# Nanobody mutations at the interface with a bacterial ACT domain-containing protein

The target is an ACT domain-containing protein from Bacillaceae.

Target sequence: MGSACLNFNIRTQFTFTVSDRDLSRILNGLAEESVNINGYFQTLAGKTFNFVRMVVGTSEEERERDIRAVRKVMKHIGVRYKENQVIQLLDSISGVPGQINAIFDTLWCKMQVRAVYLGEDSTIYLDVSNIGYAIRLLSEENPPRCLDV

Starting nanobody, numbered sequentially rather than by an antibody scheme: QVQLVESGGGLVQAGDSLRLACAASGILSRLQEIGWFRQAPGKEREYIARIITAVDLQYYADSVKGRYTISRDNAKNTAYLQMNSLKPEDTANYYCAANRHIRSKVGSENYDYWGQGTQVTVSS

Backbone model:
Amino acid sequence: MGSACLNFNIRTQFTFTVSDRDLSRILNGLAEESVNINGYFQTLAGKTFNFVRMVVGTSEEERERDIRAVRKVMKHIGVRYKENQVIQLLDSISGVPGQINAIFDTLWCKMQVRAVYLGEDSTIYLDVSNIGYAIRLLSEENPPRCLDV
Amino acid sequence: QVQLVESGGGLVQAGDSLRLACAASGILSRLQEIGWFRQAPGKEREYIARIITAVDLQYYADSVKGRYTISRDNAKNTAYLQMNSLKPEDTANYYCAANRHIRSKVGSENYDYWGQGTQVTVSS
Repeated sequence: MGSACLNFNIRTQFTFTVSDRDLSRILNGLAEESVNINGYFQTLAGKTFNFVRMVVGTSEEERERDIRAVRKVMKHIGVRYKENQVIQLLDSISGVPGQINAIFDTLWCKMQVRAVYLGEDSTIYLDVSNIGYAIRLLSEENPPRCLDV
Repeated sequence: QVQLVESGGGLVQAGDSLRLACAASGILSRLQEIGWFRQAPGKEREYIARIITAVDLQYYADSVKGRYTISRDNAKNTAYLQMNSLKPEDTANYYCAANRHIRSKVGSENYDYWGQGTQVTVSS
């Protein structure tokens, strides 16, 4: 992680599994509410559904108005969803290869790493079982690596 | 902009407890962390504790661990510092600080917003 001061946010992640049609309705509804999507992960769930992880707002901040807009769109369409807190790592050290490698190998033997995905402006989203410990470990200059144990 | 107002300081005796409050107000209401510092006369400002507001996670400096507790009232956007078993060495001006982002380092240079401070004096 280096000696630079790292910046984190705690962000709200929305997760849901929906048809193609309902996904289009969600994304159109967010656009109509002027809600930006900063972090987005989509994969197949079975043959015809989409599993989505989504973080809204800018790379710098989460706004309550945007969170309320997502909830409104989901209720209007009738989509079941979950909310949980995730870590947003705002800065990566420029020119240092293996950033995701370093993050994952610091964490996987100490907690459940549920997801790692990219957001806008080179941010990284981390869904982990122990946020406080993850922040402590990622804040250390030379954290112990899981492969070295 | 964001204003931080400390309250709850005063004169107490060794062994007493005291609770400080830090109320955050202003245009920017979403703060990611709130921290406490103290500065005794002739000394550098010392980090004491911080709380990550969204998830109610607390961190403490070793010098106060076990005696001080930081907490937050989500409805009031206020952080508290409960100080127990006070010693004359705890005499200082206590400052609330806050950030829009959680910092990996806790030195005073890493905080964006500061209160004016509240004096705590512990007599023997």

All structures and binding outcomes here are a model's in silico predictions, not measurements.

## CDR2 and the interface margins

V55I leaves predicted affinity about the same. In CDR2, the binder's V55 rests against target I10 and Q85. Isoleucine, larger by one carbon, keeps both and reaches target I131, but the binder's L57 loses that same partner, so the change may only redistribute nonpolar contact. A new hydrogen bond from binder S29 to target E61 brings no evident gain. The starting nanobody remains the parent sequence.

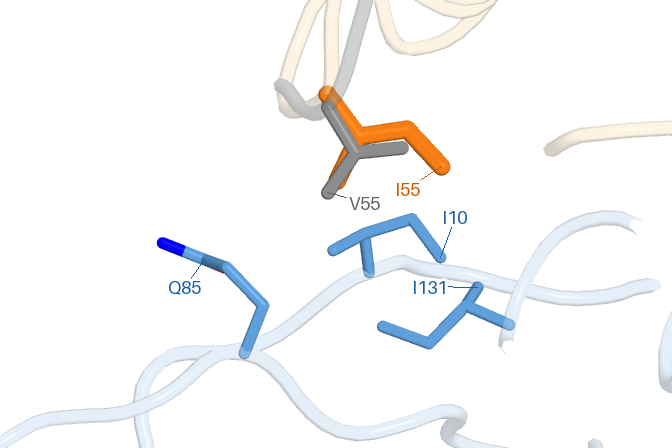
V55I, with the old side chain in gray, the new one in orange, and target I10, Q85 and I131 in blue. The close-ups each come from a single predicted structure, whose polar contacts are dashed; the discussion ignores those that don't recur across predictions.

The double mutant L28F, R100K is neither favored nor disfavored by the calculation. Position 28 in CDR1 has no lasting target contact with either side chain, and lysine at CDR3 position 100 grazes target N9 just as arginine does. Binder H101 and I102 pick up contacts with target N7 and I135, respectively, to little effect. The parent sequence stays.

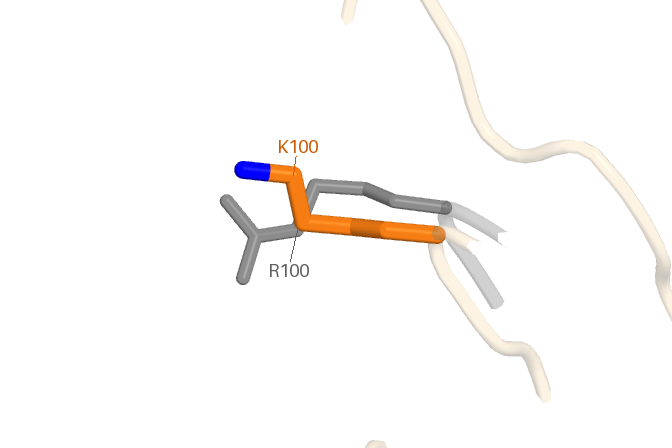
R100K, with no target residue near enough to be drawn.

## CDR3 along target C5 to I10, and the neighboring loops

With R30N, H101N and R103Y, predicted affinity decreases sharply. In the parent sequence, R30 forms a salt bridge with target E64 and a hydrogen bond to the E62 backbone. Binder H101 hydrogen-bonds to target N9 and E60, and binder R103 to target N7. The model cannot place the mutant reliably, so its contacts are unknown. Removing a positive charge beside the target's glutamates is a plausible cost, but the mutations cannot be judged separately.

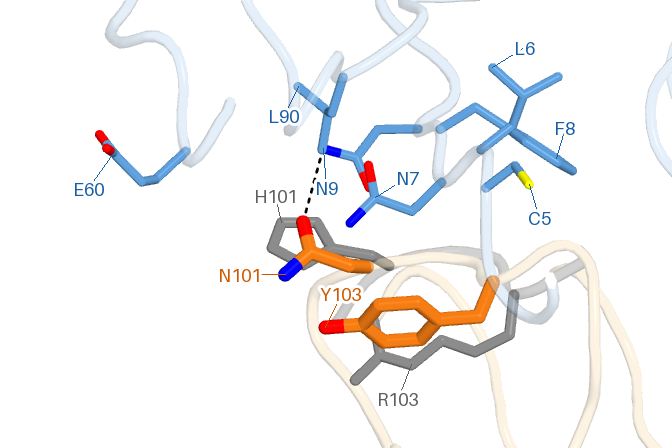
H101N and R103Y beside target C5 to N9, E60 and L90.

The mutant Y59E, I102N, R103N underperforms badly in silico. Binder I102 normally pairs its backbone with target F8 and lies against F8, N9 and I10, while binder Y59 hydrogen-bonds to the backbone of target G132. No dependable binding geometry emerges for the mutant. Polar replacements may suit these sites poorly, although the change at 103 could also contribute.

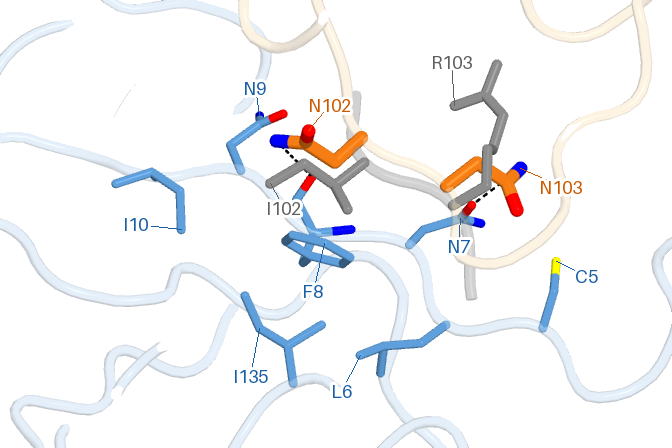
I102N and R103N with target C5 to I10 and I135.

The modelled interaction gets much weaker with R30Y, S104G and N110D. Tyrosine at 30 only brushes target E61, giving up arginine's salt bridge and hydrogen bond. Glycine at 104 loses serine's hydrogen bonds to the backbone of target L6, perhaps because it lacks the hydroxyl and loosens the loop. Position 110 loses just a faint contact with target C5, so the first two mutations are the likelier causes.

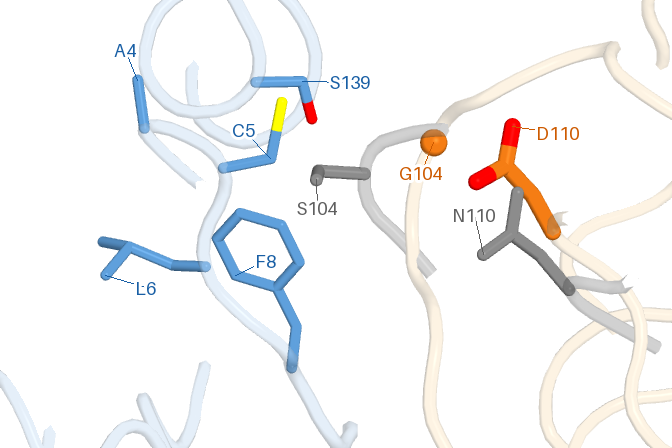
S104G and N110D near target A4, C5, L6, F8 and S139.

Together, L57S, I102M and K105R are strongly disfavored by the calculation. In the parent sequence, L57 covers target I131 and G132, I102 sits on the target strand, and K105 meets target C5 and the S3 backbone. The mutant's placement is too uncertain to read. Serine offers less nonpolar surface and methionine lacks isoleucine's compact branching, either of which might spoil the fit.

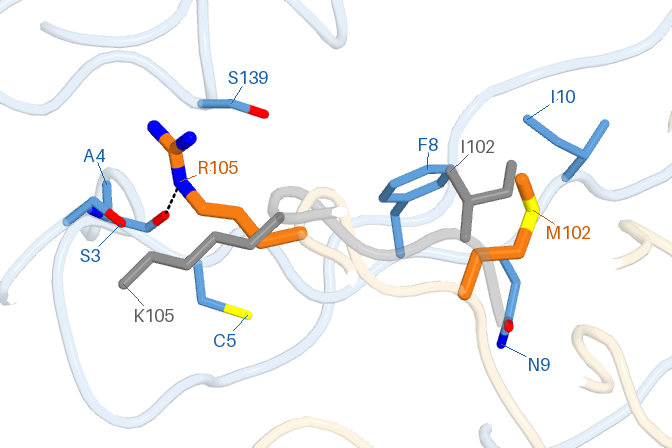
I102M and K105R with target S3 to C5, F8 to I10 and S139.

L57F, R103I and N110I bring a large decrease in predicted affinity, and the parent sequence is still the starting one. Again the model finds no trustworthy arrangement. Phenylalanine may crowd the target helix at I131 and G132, and an isoleucine side chain cannot replace the hydrogen bond from binder R103 to target N7. Neither explanation is tested alone.

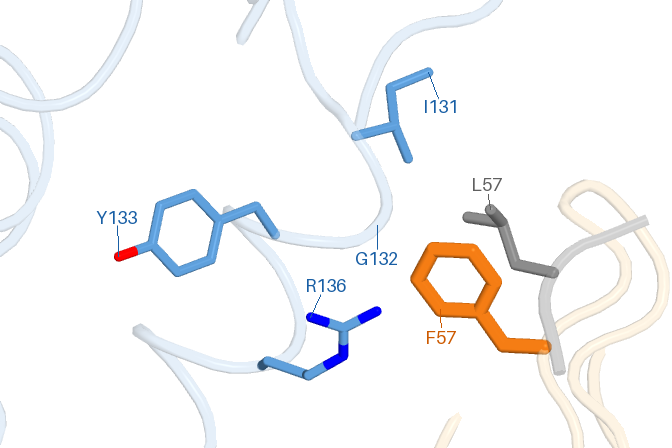
L57F beside target I131, G132, Y133 and R136.

The combination L28F, R100K, R103S outperforms in silico and becomes the parent sequence. Binder S103 keeps the hydrogen bond to target N7 while letting go of C5. Binder K100 now forms a salt bridge with target E61, and binder F28 pairs backbones with target E64. Also in CDR1, S29 hydrogen-bonds to target E61 and R30 to the target I10 backbone. Some contacts disappear, including the bond from binder Y59 to target G132.

Since L28F and R100K were neutral as a pair, R103S makes the difference, though it may need them. A smaller residue at 103 perhaps lets the binder settle toward the target's acidic loop.

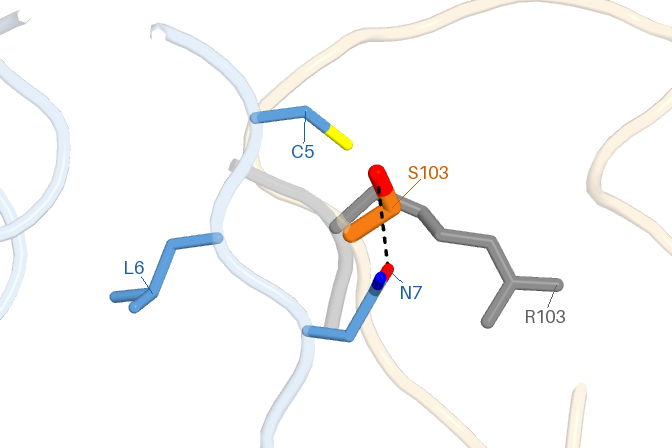
R103S next to target C5, L6 and N7.

## The flanks of CDR3

Predicted affinity holds roughly steady with N110Y and Y111F, and neither is kept. Neither position has a persistent target contact before or after, which fits the result. Binder S103 loses its hydrogen bond to target N7 at no apparent cost.

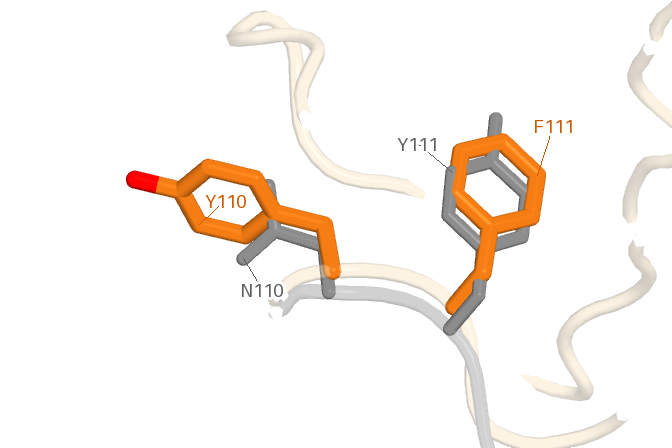
N110Y and Y111F, with no target residue within drawing range.

The calculation favors E33Q with H101N, and both join the parent sequence. Asparagine at 101 preserves histidine's hydrogen bond to target N9, while its other contact shifts from target E60 to L90. Position 33 stays off the interface, but removing its negative charge might ease the approach to the target's glutamates. Either mutation could be responsible. H101N is evidently tolerated here, despite belonging to an earlier disfavored triple mutant.

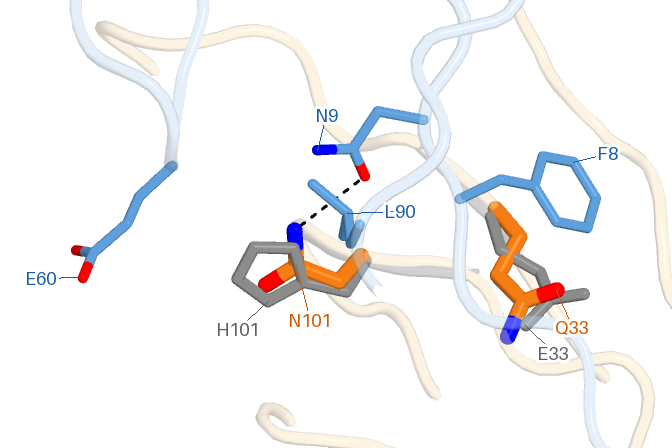
H101N and E33Q with target F8, N9, E60 and L90.

On its own, N110Y increases predicted affinity and is carried forward. The tyrosine makes glancing contact with target C5, where asparagine had none, and the bond from binder S103 to target N7 drops out again. These contacts do not explain the gain. The earlier neutral result included Y111F and had a different parent sequence, so context seems to matter.

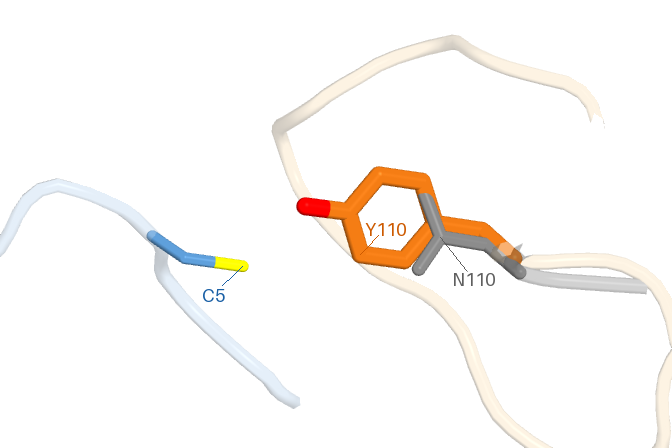
N110Y near target C5.

## CDR1 and the target's acidic loop

R30F makes the modelled interaction far weaker. By now, binder R30 hydrogen-bonds to target T12, Q85 and the I10 backbone, and holds target E62 through a salt bridge and backbone pairing. A phenyl ring supplies neither charge nor hydrogen-bond donors, and the mutant has no reliable predicted position. This single mutation isolates the importance of the arginine.

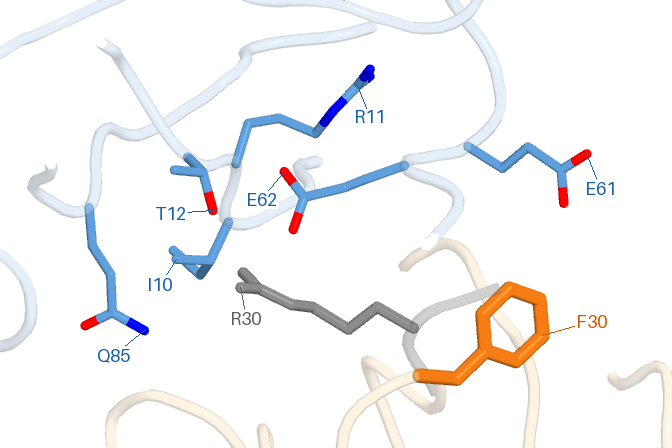
R30F among target I10, R11, T12, E61, E62 and Q85.

S29N with R30H also underperforms by a wide margin in silico. Binder N29 loses serine's hydrogen bond to target E61, and H30 only skims target E61 and E62. The backbone link between binder F28 and target E64 goes too. Histidine, shorter and mostly uncharged, probably cannot span arginine's partners, although S29N may share the blame.

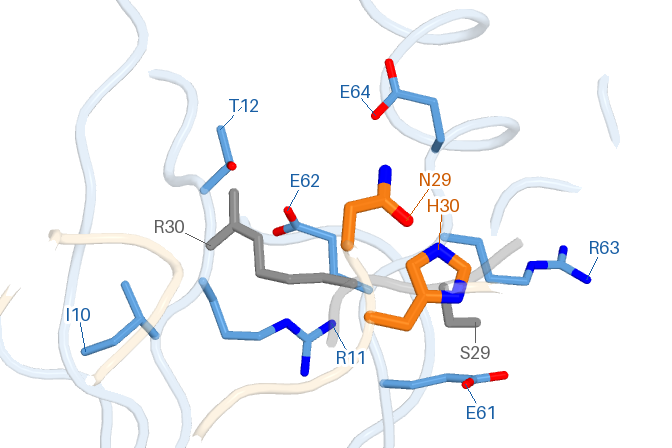
R30H and S29N with target I10 to T12 and E61 to E64.

## CDR2 and the target helix

For F28K, V55A and Y110R, predicted affinity decreases steeply. Binder K28 retains the backbone bond to target E64, and R110 gains a hydrogen bond to target N7. Alanine at 55, however, gives up valine's fit against target Q85 and scarcely reaches I131. That lost packing is the most visible explanation, but losing the aromatic rings or adding positive charges could also matter.

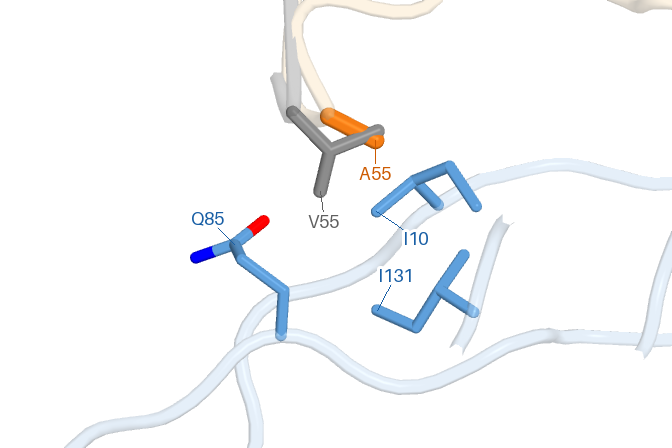
V55A facing target I10, Q85 and I131.

Y59F is heavily disfavored by the calculation, so the parent sequence stands. Binder Y59 has only marginal contact with target I135, whereas phenylalanine leans on target R136. Across the interface, binder F28 and S29 lose their bonds to target E64 and E61. Removing the hydroxyl may shift the whole binder, but the local contacts do not account for so large a penalty.

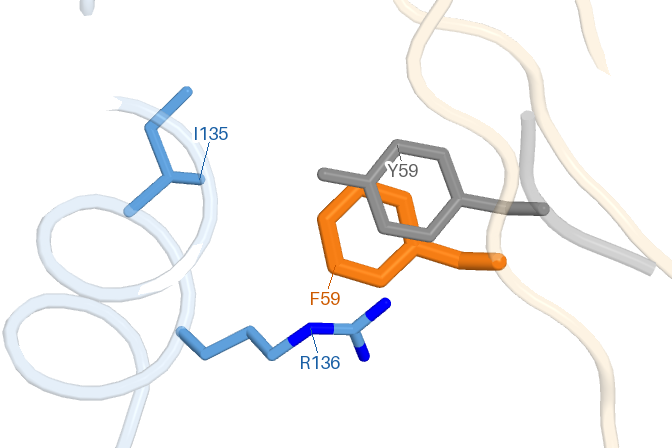
Y59F beside target I135 and R136.

## The whole interface

The best design carries L28F, E33Q, R100K, H101N, R103S and N110Y. It far outperforms the starting nanobody in silico, and its interface is predicted with confidence.

Final sequence: QVQLVESGGGLVQAGDSLRLACAASGIFSRLQQIGWFRQAPGKEREYIARIITAVDLQYYADSVKGRYTISRDNAKNTAYLQMNSLKPEDTANYYCAANKNISSKVGSEYYDYWGQGTQVTVSS

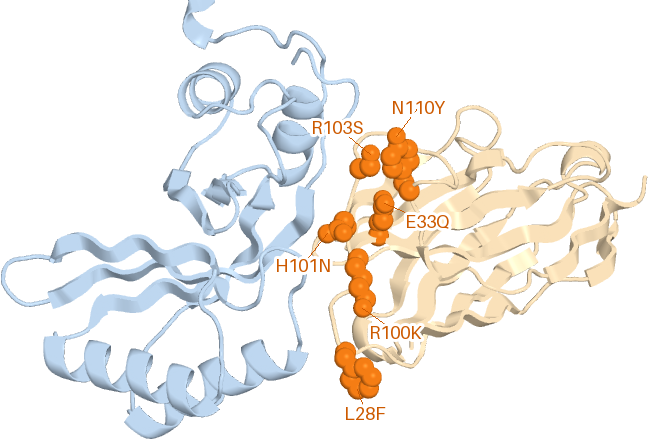
The final complex, with the target in pale blue, the binder in pale orange, and side chains that differ from the start as orange spheres.

The predictions favor a binder that engages both the target's L6 to T12 stretch and its acidic E60 to E64 segment. The clearest requirement is arginine at binder position 30, whose long, charged side chain bridges the two. Beside it, a small hydroxyl residue at 29 bonds to target E61, and position 28 contributes through its backbone. Binder Q32 adds a hydrogen bond to the target I10 backbone.

In CDR3, the favored pattern is a hydrogen-bonding residue at 101, branched nonpolar isoleucine at 102, and serines at 103 and 104, with 102 and 104 pairing backbones with target F8 and L6. Most of this evidence comes from combined mutations. Tyrosine at 110 helps in the final background, for unclear reasons. In CDR2, the predictions support valine or isoleucine at 55 and, less directly, leucine at 57 against the target helix.

The calculations argue against replacing binder R30 or removing the hydroxyl of Y59, however peripheral that tyrosine looks. More tentatively, they disfavor shrinking V55, changing the shape or polarity of L57 or I102, and placing glycine at 104.